# Mutating a nanobody against an SRPBCC protein

The target is an SRPBCC domain-containing protein from Nocardioides.

Target sequence: MIELAHRAKKLPPPPHVVFESLAEPRRTGGRPWLFLEPDEVDPRVLVAEPPERVVWSSLWPSRPDDEIHFAVLPHENETRLVFTHLSPLPLPDDPTLRHLRRRINVLLWADLRESYDA

Starting nanobody, numbered sequentially along the chain: QVQLQESGGGLVQAGGSLRLSCAASGTTSSIYVMGWYRQAPGKEREFVATITREGRAYYADSVKGRFTISRDNAKNTVYLQMNSLKPEDTAVYYCAVRLESKSPDTLSPRYWGQGTQVTVSS

This is the structural model for those sequences.
Amino acid sequence: MIELAHRAKKLPPPPHVVFESLAEPRRTGGRPWLFLEPDEVDPRVLVAEPPERVVWSSLWPSRPDDEIHFAVLPHENETRLVFTHLSPLPLPDDPTLRHLRRRINVLLWADLRESYDA
Amino acid sequence: QVQLQESGGGLVQAGGSLRLSCAASGTTSSIYVMGWYRQAPGKEREFVATITREGRAYYADSVKGRFTISRDNAKNTVYLQMNSLKPEDTAVYYCAVRLESKSPDTLSPRYWGQGTQVTVSS
Repeated sequence: MIELAHRAKKLPPPPHVVFESLAEPRRTGGRPWLFLEPDEVDPRVLVAEPPERVVWSSLWPSRPDDEIHFAVLPHENETRLVFTHLSPLPLPDDPTLRHLRRRINVLLWADLRESYDA
Repeated sequence: QVQLQESGGGLVQAGGSLRLSCAASGTTSSIYVMGWYRQAPGKEREFVATITREGRAYYADSVKGRFTISRDNAKNTVYLQMNSLKPEDTAVYYCAVRLESKSPDTLSPRYWGQGTQVTVSS
């Protein structure tokens, strides 16, 4: 598989909280955050190794064998979340690649992060 | 490099108990996560329990309330106390560890033990 995107940023909660959000993104009791576009589907959690590793299936029906790999790393009392978007397909054209990257970045660094606000 | 020595498996009747142990050696690095996975014949390896260096434990739903994981950081040893065992718990149990990564933004590889057989008879 080839890498389409890779990014790491800090999130406020400790690793176990971020892991739970990624392993059960639709669970009740938390603030909803997985806000998908009409052309996207809920991921399946292909791998869940608490607290440090989660793998999602693709969000896009047109790319059904893509995977989003998460490393949930401790950073002091917070989390450094790393994602890697992997695909068995060749690199798409630039507009498509920018769209895929933007969508993951919005879901994690805006929607997920804001779900942790008091 | 990292060597994992498992012990404590065996044959036990349903309702019984076993305690698994796994000692890690061959590393000077801190061990981030230690835990247990299991594989029954014809099935994929599945998560059982993990514990962080700080003592936070995680359990599969199928074992919550019956299994207890603990860790001795001074000995780099993880334990799994398995109570109220069921025939469905029959599997090879694998010790697994992940070291703290030397590189930023990466996970170190997971190291696996050779496995210990647990057989629960009805």

All structures and binding effects described here are computed, and none is measured.

## 1. D105S and T106L

Consider D105S and T106L in the binder's CDR3. Relative to the reference (the best design so far, here the starting nanobody), predicted affinity is sharply lowered.

Binder D105 forms a salt bridge with target R80 and rests against V82, while binder T106 only grazes target L73. The mutant cannot be placed reliably on the target. Serine cannot keep the charge pairing, which is a plausible cause, although the larger leucine may contribute. Neither mutation is kept.

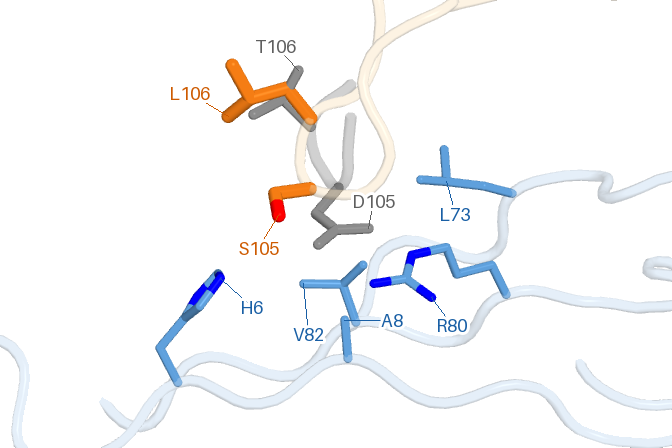
D105S and T106L, with old side chains in gray, new ones in orange, and target H6, A8, L73, R80 and V82 in blue. Throughout, dashed lines are the polar contacts of just the one model drawn; only those that persist from model to model count as bonds in the text.

## 2. E100S

If E100S is introduced into CDR3, the predicted verdict for binding is essentially no change.

Neither glutamate nor serine makes a lasting contact with the target, which probably explains why the charge is dispensable. Elsewhere, binder R98 is no longer close to the like-charged target R53, but this brings no evident benefit. The reference keeps E100.

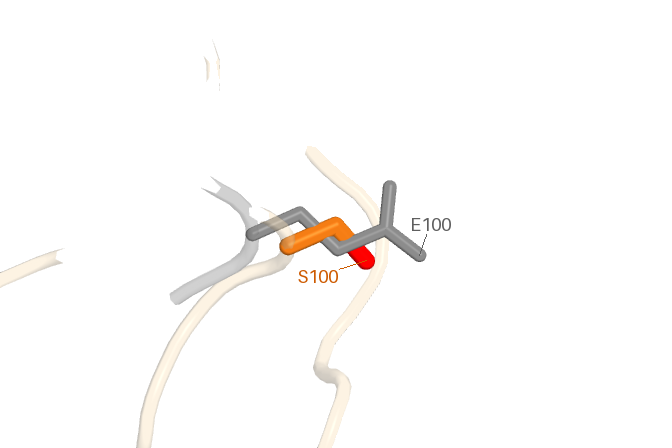
E100S, with no target residue near enough to be drawn.

## 3. Y58L and R98E

In the Y58L/R98E mutant, the binder's modelled hold on the target is much weaker.

Y58 in CDR2 lies against target H16, P50 and P51, and R98 in CDR3 forms salt bridges with target E49 and E52. No dependable binding mode emerges for the mutant. Leucine lacks the flat aromatic face that suits proline and histidine rings, and glutamate would bring negative charge to an acidic patch. Either could be responsible, and both are discarded.

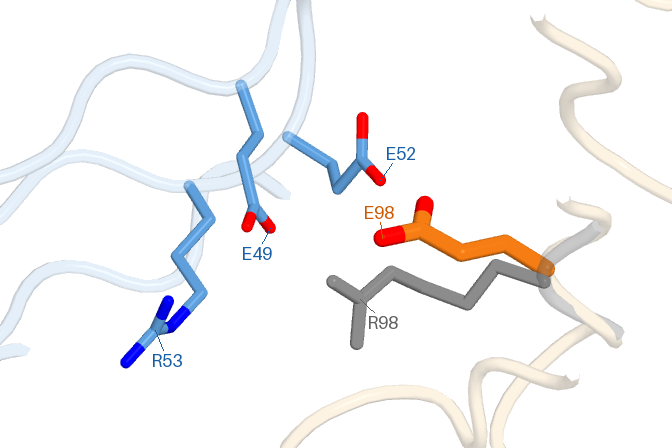
R98E laid onto the reference pose, with target E49, E52 and R53.

## 4. L107I

Predicted affinity for the target after L107I: greatly reduced.

L107 in CDR3 nestles among target E52, R53, A71 and L73, all on strands. With isoleucine, the binder's placement becomes uncertain. The two side chains have the same size and similar hydrophobicity, but isoleucine branches closer to the backbone, so this single mutation suggests that exact shape matters here. L107 stays.

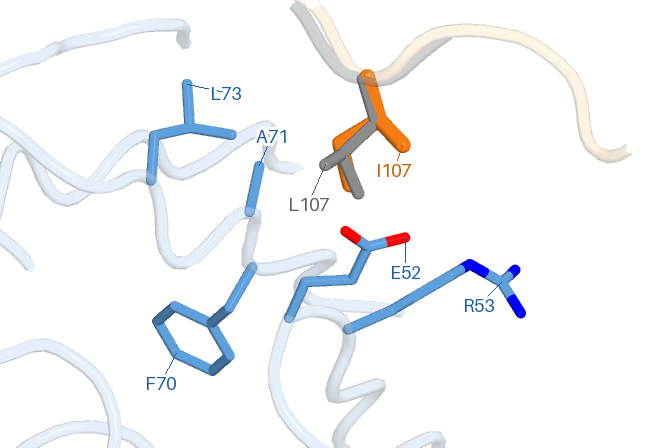
L107I with target E52, R53, F70, A71 and L73.

## 5. R56K and R98S

The R56K/R98S mutant is set against the reference, and its computed binding is far inferior.

R56 in CDR2 lies against target H16 and hydrogen-bonds to it, while binder R98 pairs with target E49 and E52. The mutant yields no trustworthy complex. Lysine keeps the charge but alters the hydrogen-bonding geometry, and serine cannot form salt bridges. The latter is the more drastic change, but the effects are not separated. Both arginines remain.

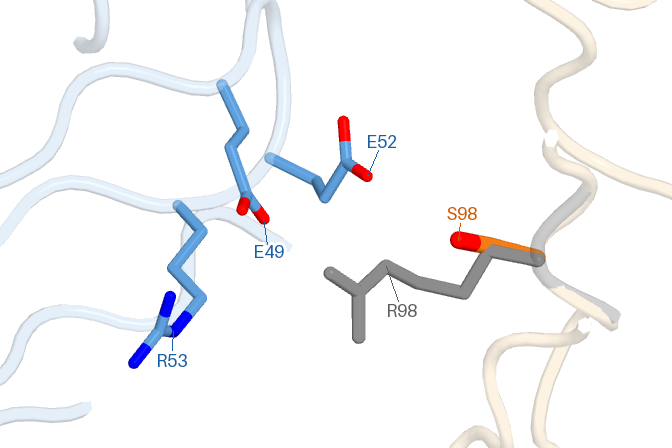
R98S superimposed on the reference pose, with target E49, E52 and R53.

## 6. R56D and D105S

Consider R56D together with D105S. The affinity expected of this binder falls far below that of the reference.

The mutations replace the binder arginine that meets target H16 with a short acid, and remove the charge that pairs with target R80. The new contacts cannot be established. D105S has now appeared in two heavily impaired mutants, which hints that its salt bridge matters, though each had a second mutation. The reference is unchanged.

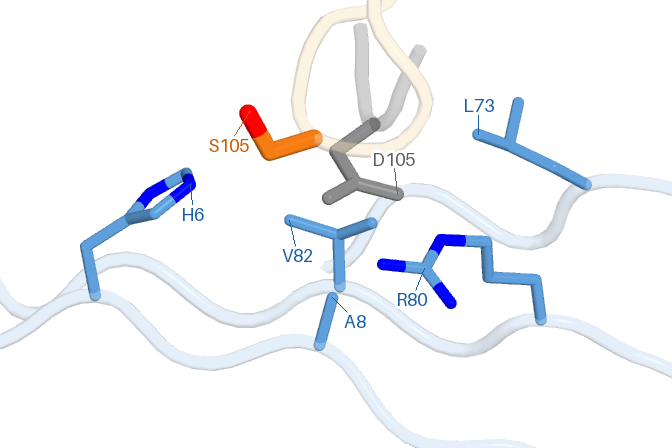
D105S with target H6, A8, L73, R80 and V82.

## 7. Y32N and R110Y

If Y32N and R110Y are introduced, the predicted verdict for binding is improvement.

Y32 in CDR1 leans on target E52 and P74, whereas asparagine only brushes E52. In CDR3, tyrosine preserves the close contact of R110 with target E49 but gives up its salt bridges to E49 and E52. Binder R98 also ceases to sit near target R53, although that brought no gain in mutant 2.

The thinner contacts do not explain the improvement, and neither mutation can be credited alone. Both are carried into the new reference.

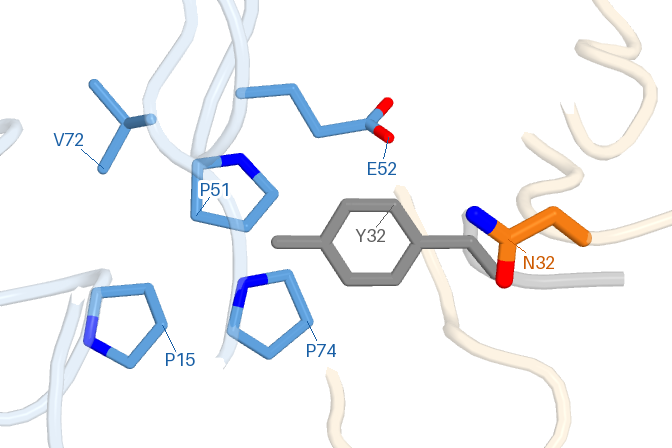
Y32N with target P15, P51, E52, V72 and P74.

## 8. D105P and L107F

In the D105P/L107F mutant, the binder's grip on the target is predicted to be much weaker.

In the reference, binder D105 touches target R80 and V82 and keeps its salt bridge, while binder L107 sits among target E52, R53, A71 and L73. The mutant has no well-defined position. Proline removes the charge and restricts the backbone, and phenylalanine may be too bulky for the leucine site. Neither is adopted.

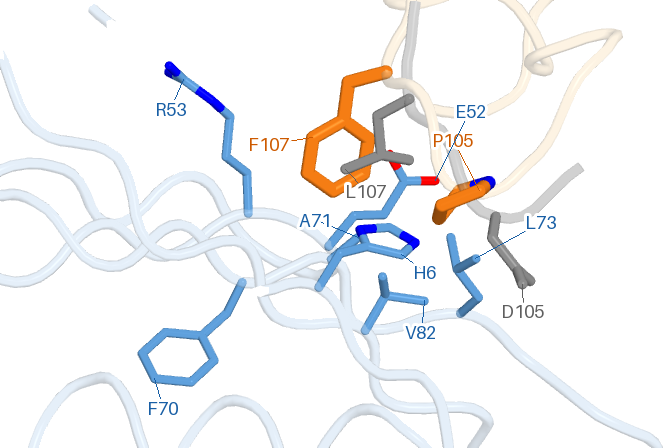
D105P and L107F with target H6, E52, R53, F70, A71, L73 and V82.

## 9. Y58M and Y110H

Computed affinity after Y58M and Y110H: severely reduced.

Binder Y58 covers target H16, P50 and P51, and binder Y110 lies against target E49. Where their replacements would sit is unclear. As in mutant 3, a large drop accompanies the loss of the ring at binder position 58. That fits a preference for an aromatic side chain, without ruling out an effect of the histidine. The reference stands.

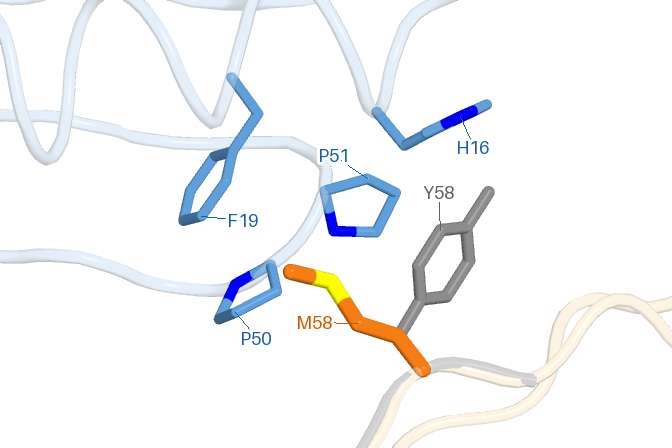
Y58M laid onto the reference pose, with target H16, F19, P50 and P51.

## 10. V33H

Set against the reference, the V33H mutant shows far inferior predicted binding.

V33 in CDR1 touches target P51 in the starting design and target E52 in the current reference. With histidine, no convincing arrangement of the complex is found. A larger, more polar ring may not fit the space that a compact valine occupies. V33 is retained.

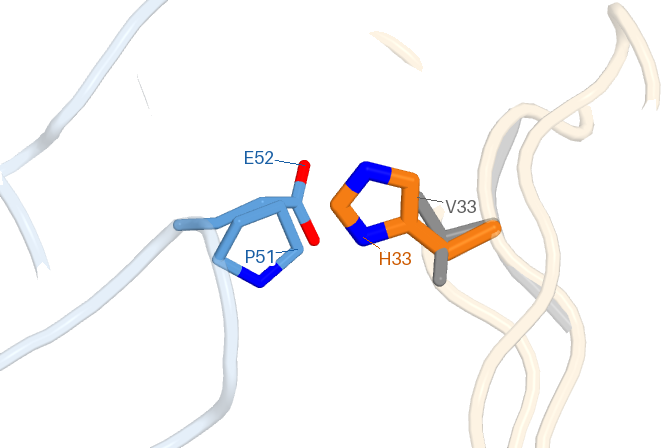
V33H overlaid on the reference pose, with target P51 and E52.

## 11. T50P and R98G

Consider T50P and R98G. Relative to the reference, modelled affinity is steeply lowered.

Binder T50, in CDR2, hydrogen-bonds to the backbone of target P50, and binder R98 bridges to target E49 and E52. The mutant's interface is unresolved, but proline cannot donate that hydrogen bond and glycine has no side chain to reach the acids. Both could also disturb the binder's backbone, so the cause remains open. Both are dropped.

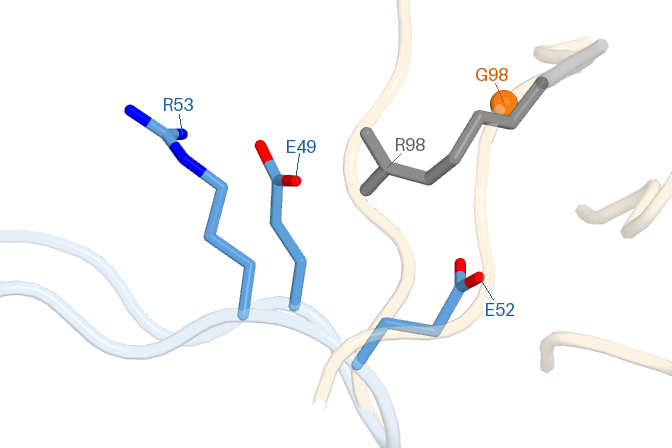
R98G laid onto the reference pose, with target E49, E52 and R53.

## 12. T106N and L107G

If T106N and L107G are introduced, the expected result is a major impairment of binding.

Binder T106 makes only glancing contact with target L73, whereas binder L107 fits against target E52, R53, A71 and L73. The mutant cannot be positioned with any certainty. Glycine would leave the leucine site empty, a likely cause given the sensitivity seen with L107I, though T106N may add to the loss. Neither is carried forward.

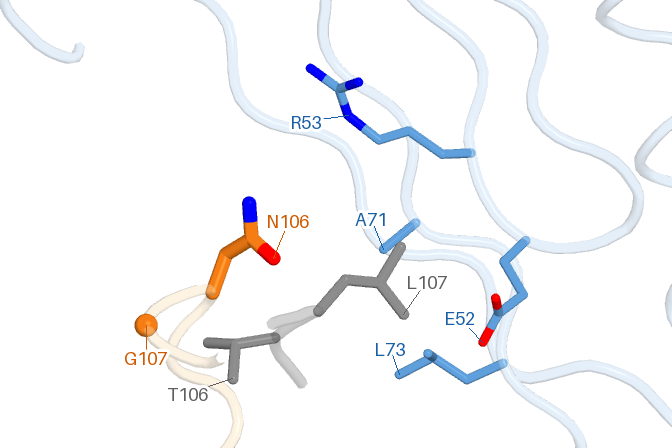
L107G and T106N superimposed on the reference pose, with target E52, R53, A71 and L73.

## 13. L107M

In the L107M mutant, the binder's computed hold on the target is far weaker.

Methionine reaches the same target residues as leucine: E52, R53, A71 and L73. Elsewhere, binder V33 gains contact with target P51, while binder D105 loses its close packing with target R80 and V82. The longer, unbranched side chain may shift how CDR3 is seated. Touching the same residues evidently does not guarantee an equally good fit, and L107 stays.

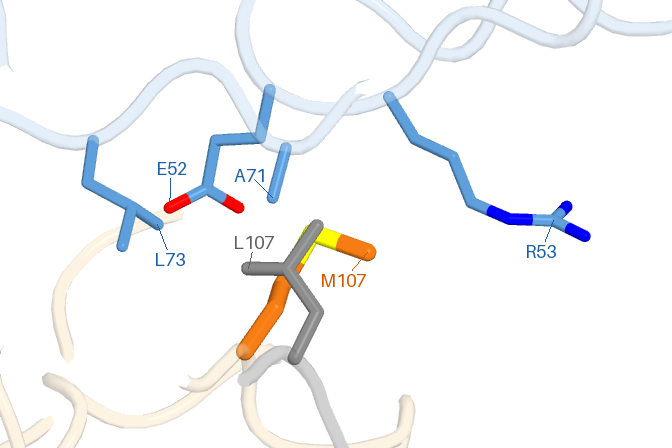
L107M with target E52, R53, A71 and L73.

## 14. Y110L

Predicted affinity for the target after Y110L: improved.

Leucine rests against target E49, as tyrosine does, so the contacts alone do not explain the gain. A smaller aliphatic side chain may sit more comfortably along the nonpolar stem of the glutamate. Because the mutation is made alone, the credit belongs to it, and L110 joins N32 in the new reference.

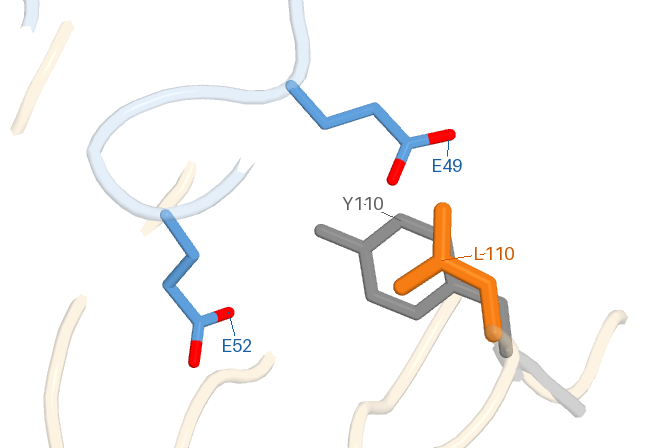
Y110L with target E49 and E52.

## 15. V33E and L110K

The V33E/L110K mutant is compared with the reference, and its modelled binding proves greatly inferior.

Binder V33 and L110 contact target E52 and E49, respectively, and replacing them leaves no reliable picture of the complex. The new glutamate could be repelled by target E52. Lysine might in principle pair with target E49, but any such benefit fails to rescue this combination. Neither mutation is kept.

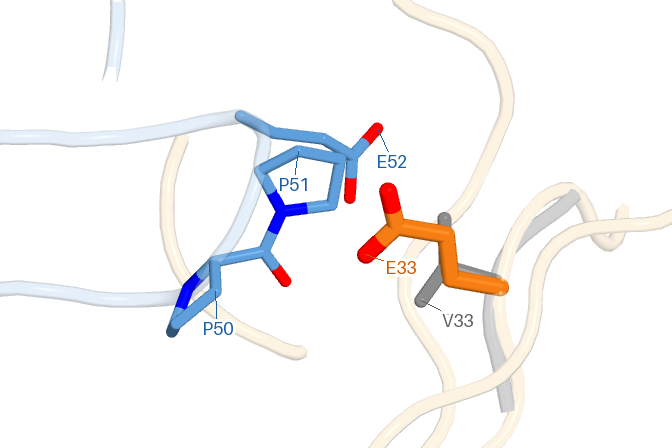
V33E overlaid on the reference pose, with target P50, P51 and E52.

## 16. S29G and S103I

Consider S29G in CDR1 and S103I in CDR3. Relative to the reference, predicted affinity is raised.

Neither position engages the target consistently, before or after mutation, and binder N32 loses a hydrogen bond that it makes to target E52 in the reference. The contacts therefore do not account for the gain. An effect on loop shape or flexibility is possible, but cannot be assigned to either mutation. Both are kept.

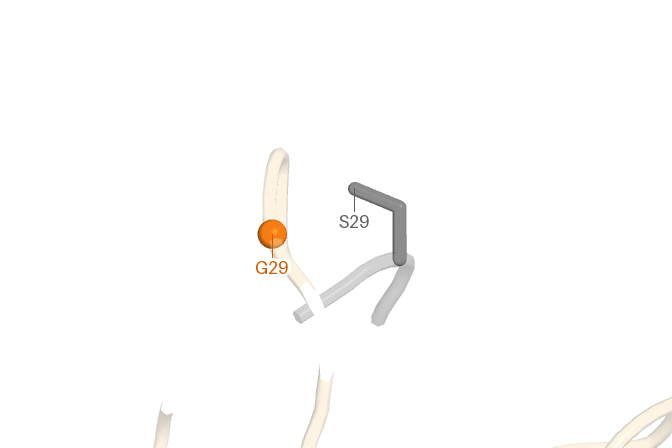
S29G, with no target residue close enough to be shown.

## What the target wants from a binder

The best design overall carries S29G, Y32N, S103I and R110L, and its predicted binding is far better than that of the starting nanobody. Its interface is modelled with confidence.

Final sequence: QVQLQESGGGLVQAGGSLRLSCAASGTTGSINVMGWYRQAPGKEREFVATITREGRAYYADSVKGRFTISRDNAKNTVYLQMNSLKPEDTAVYYCAVRLESKIPDTLSPLYWGQGTQVTVSS

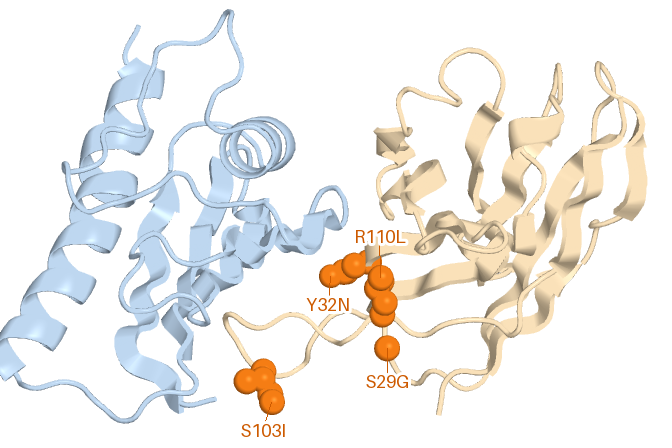
The whole final complex, with the target in pale blue, the binder in pale orange, and side chains that differ from the start as orange spheres.

The predictions most clearly favor leucine at binder position 107, against target E52, R53, A71 and L73, where even isoleucine or methionine is very costly. Single mutations also favor compact valine over histidine at binder position 33, and leucine over tyrosine at 110, beside target E49.

The favored designs keep a positive R98 facing target E49 and E52, a negative D105 facing target R80, and an aromatic Y58 over target H16, P50 and P51. They also retain the hydroxyl of T50 for the backbone of target P50, and the long R56 side chain against target H16. These preferences are less certain, since each position is changed only alongside another. Binder F47 and T52 contact target P50 and P51, respectively, and are untested.

The predictions argue against reshaping binder L107, adding bulk or negative charge at 33, or removing the charges at 98 and 105 or the ring at 58. They leave more freedom at binder positions 29, 32, 100 and 103, which make little or no contact in the final complex.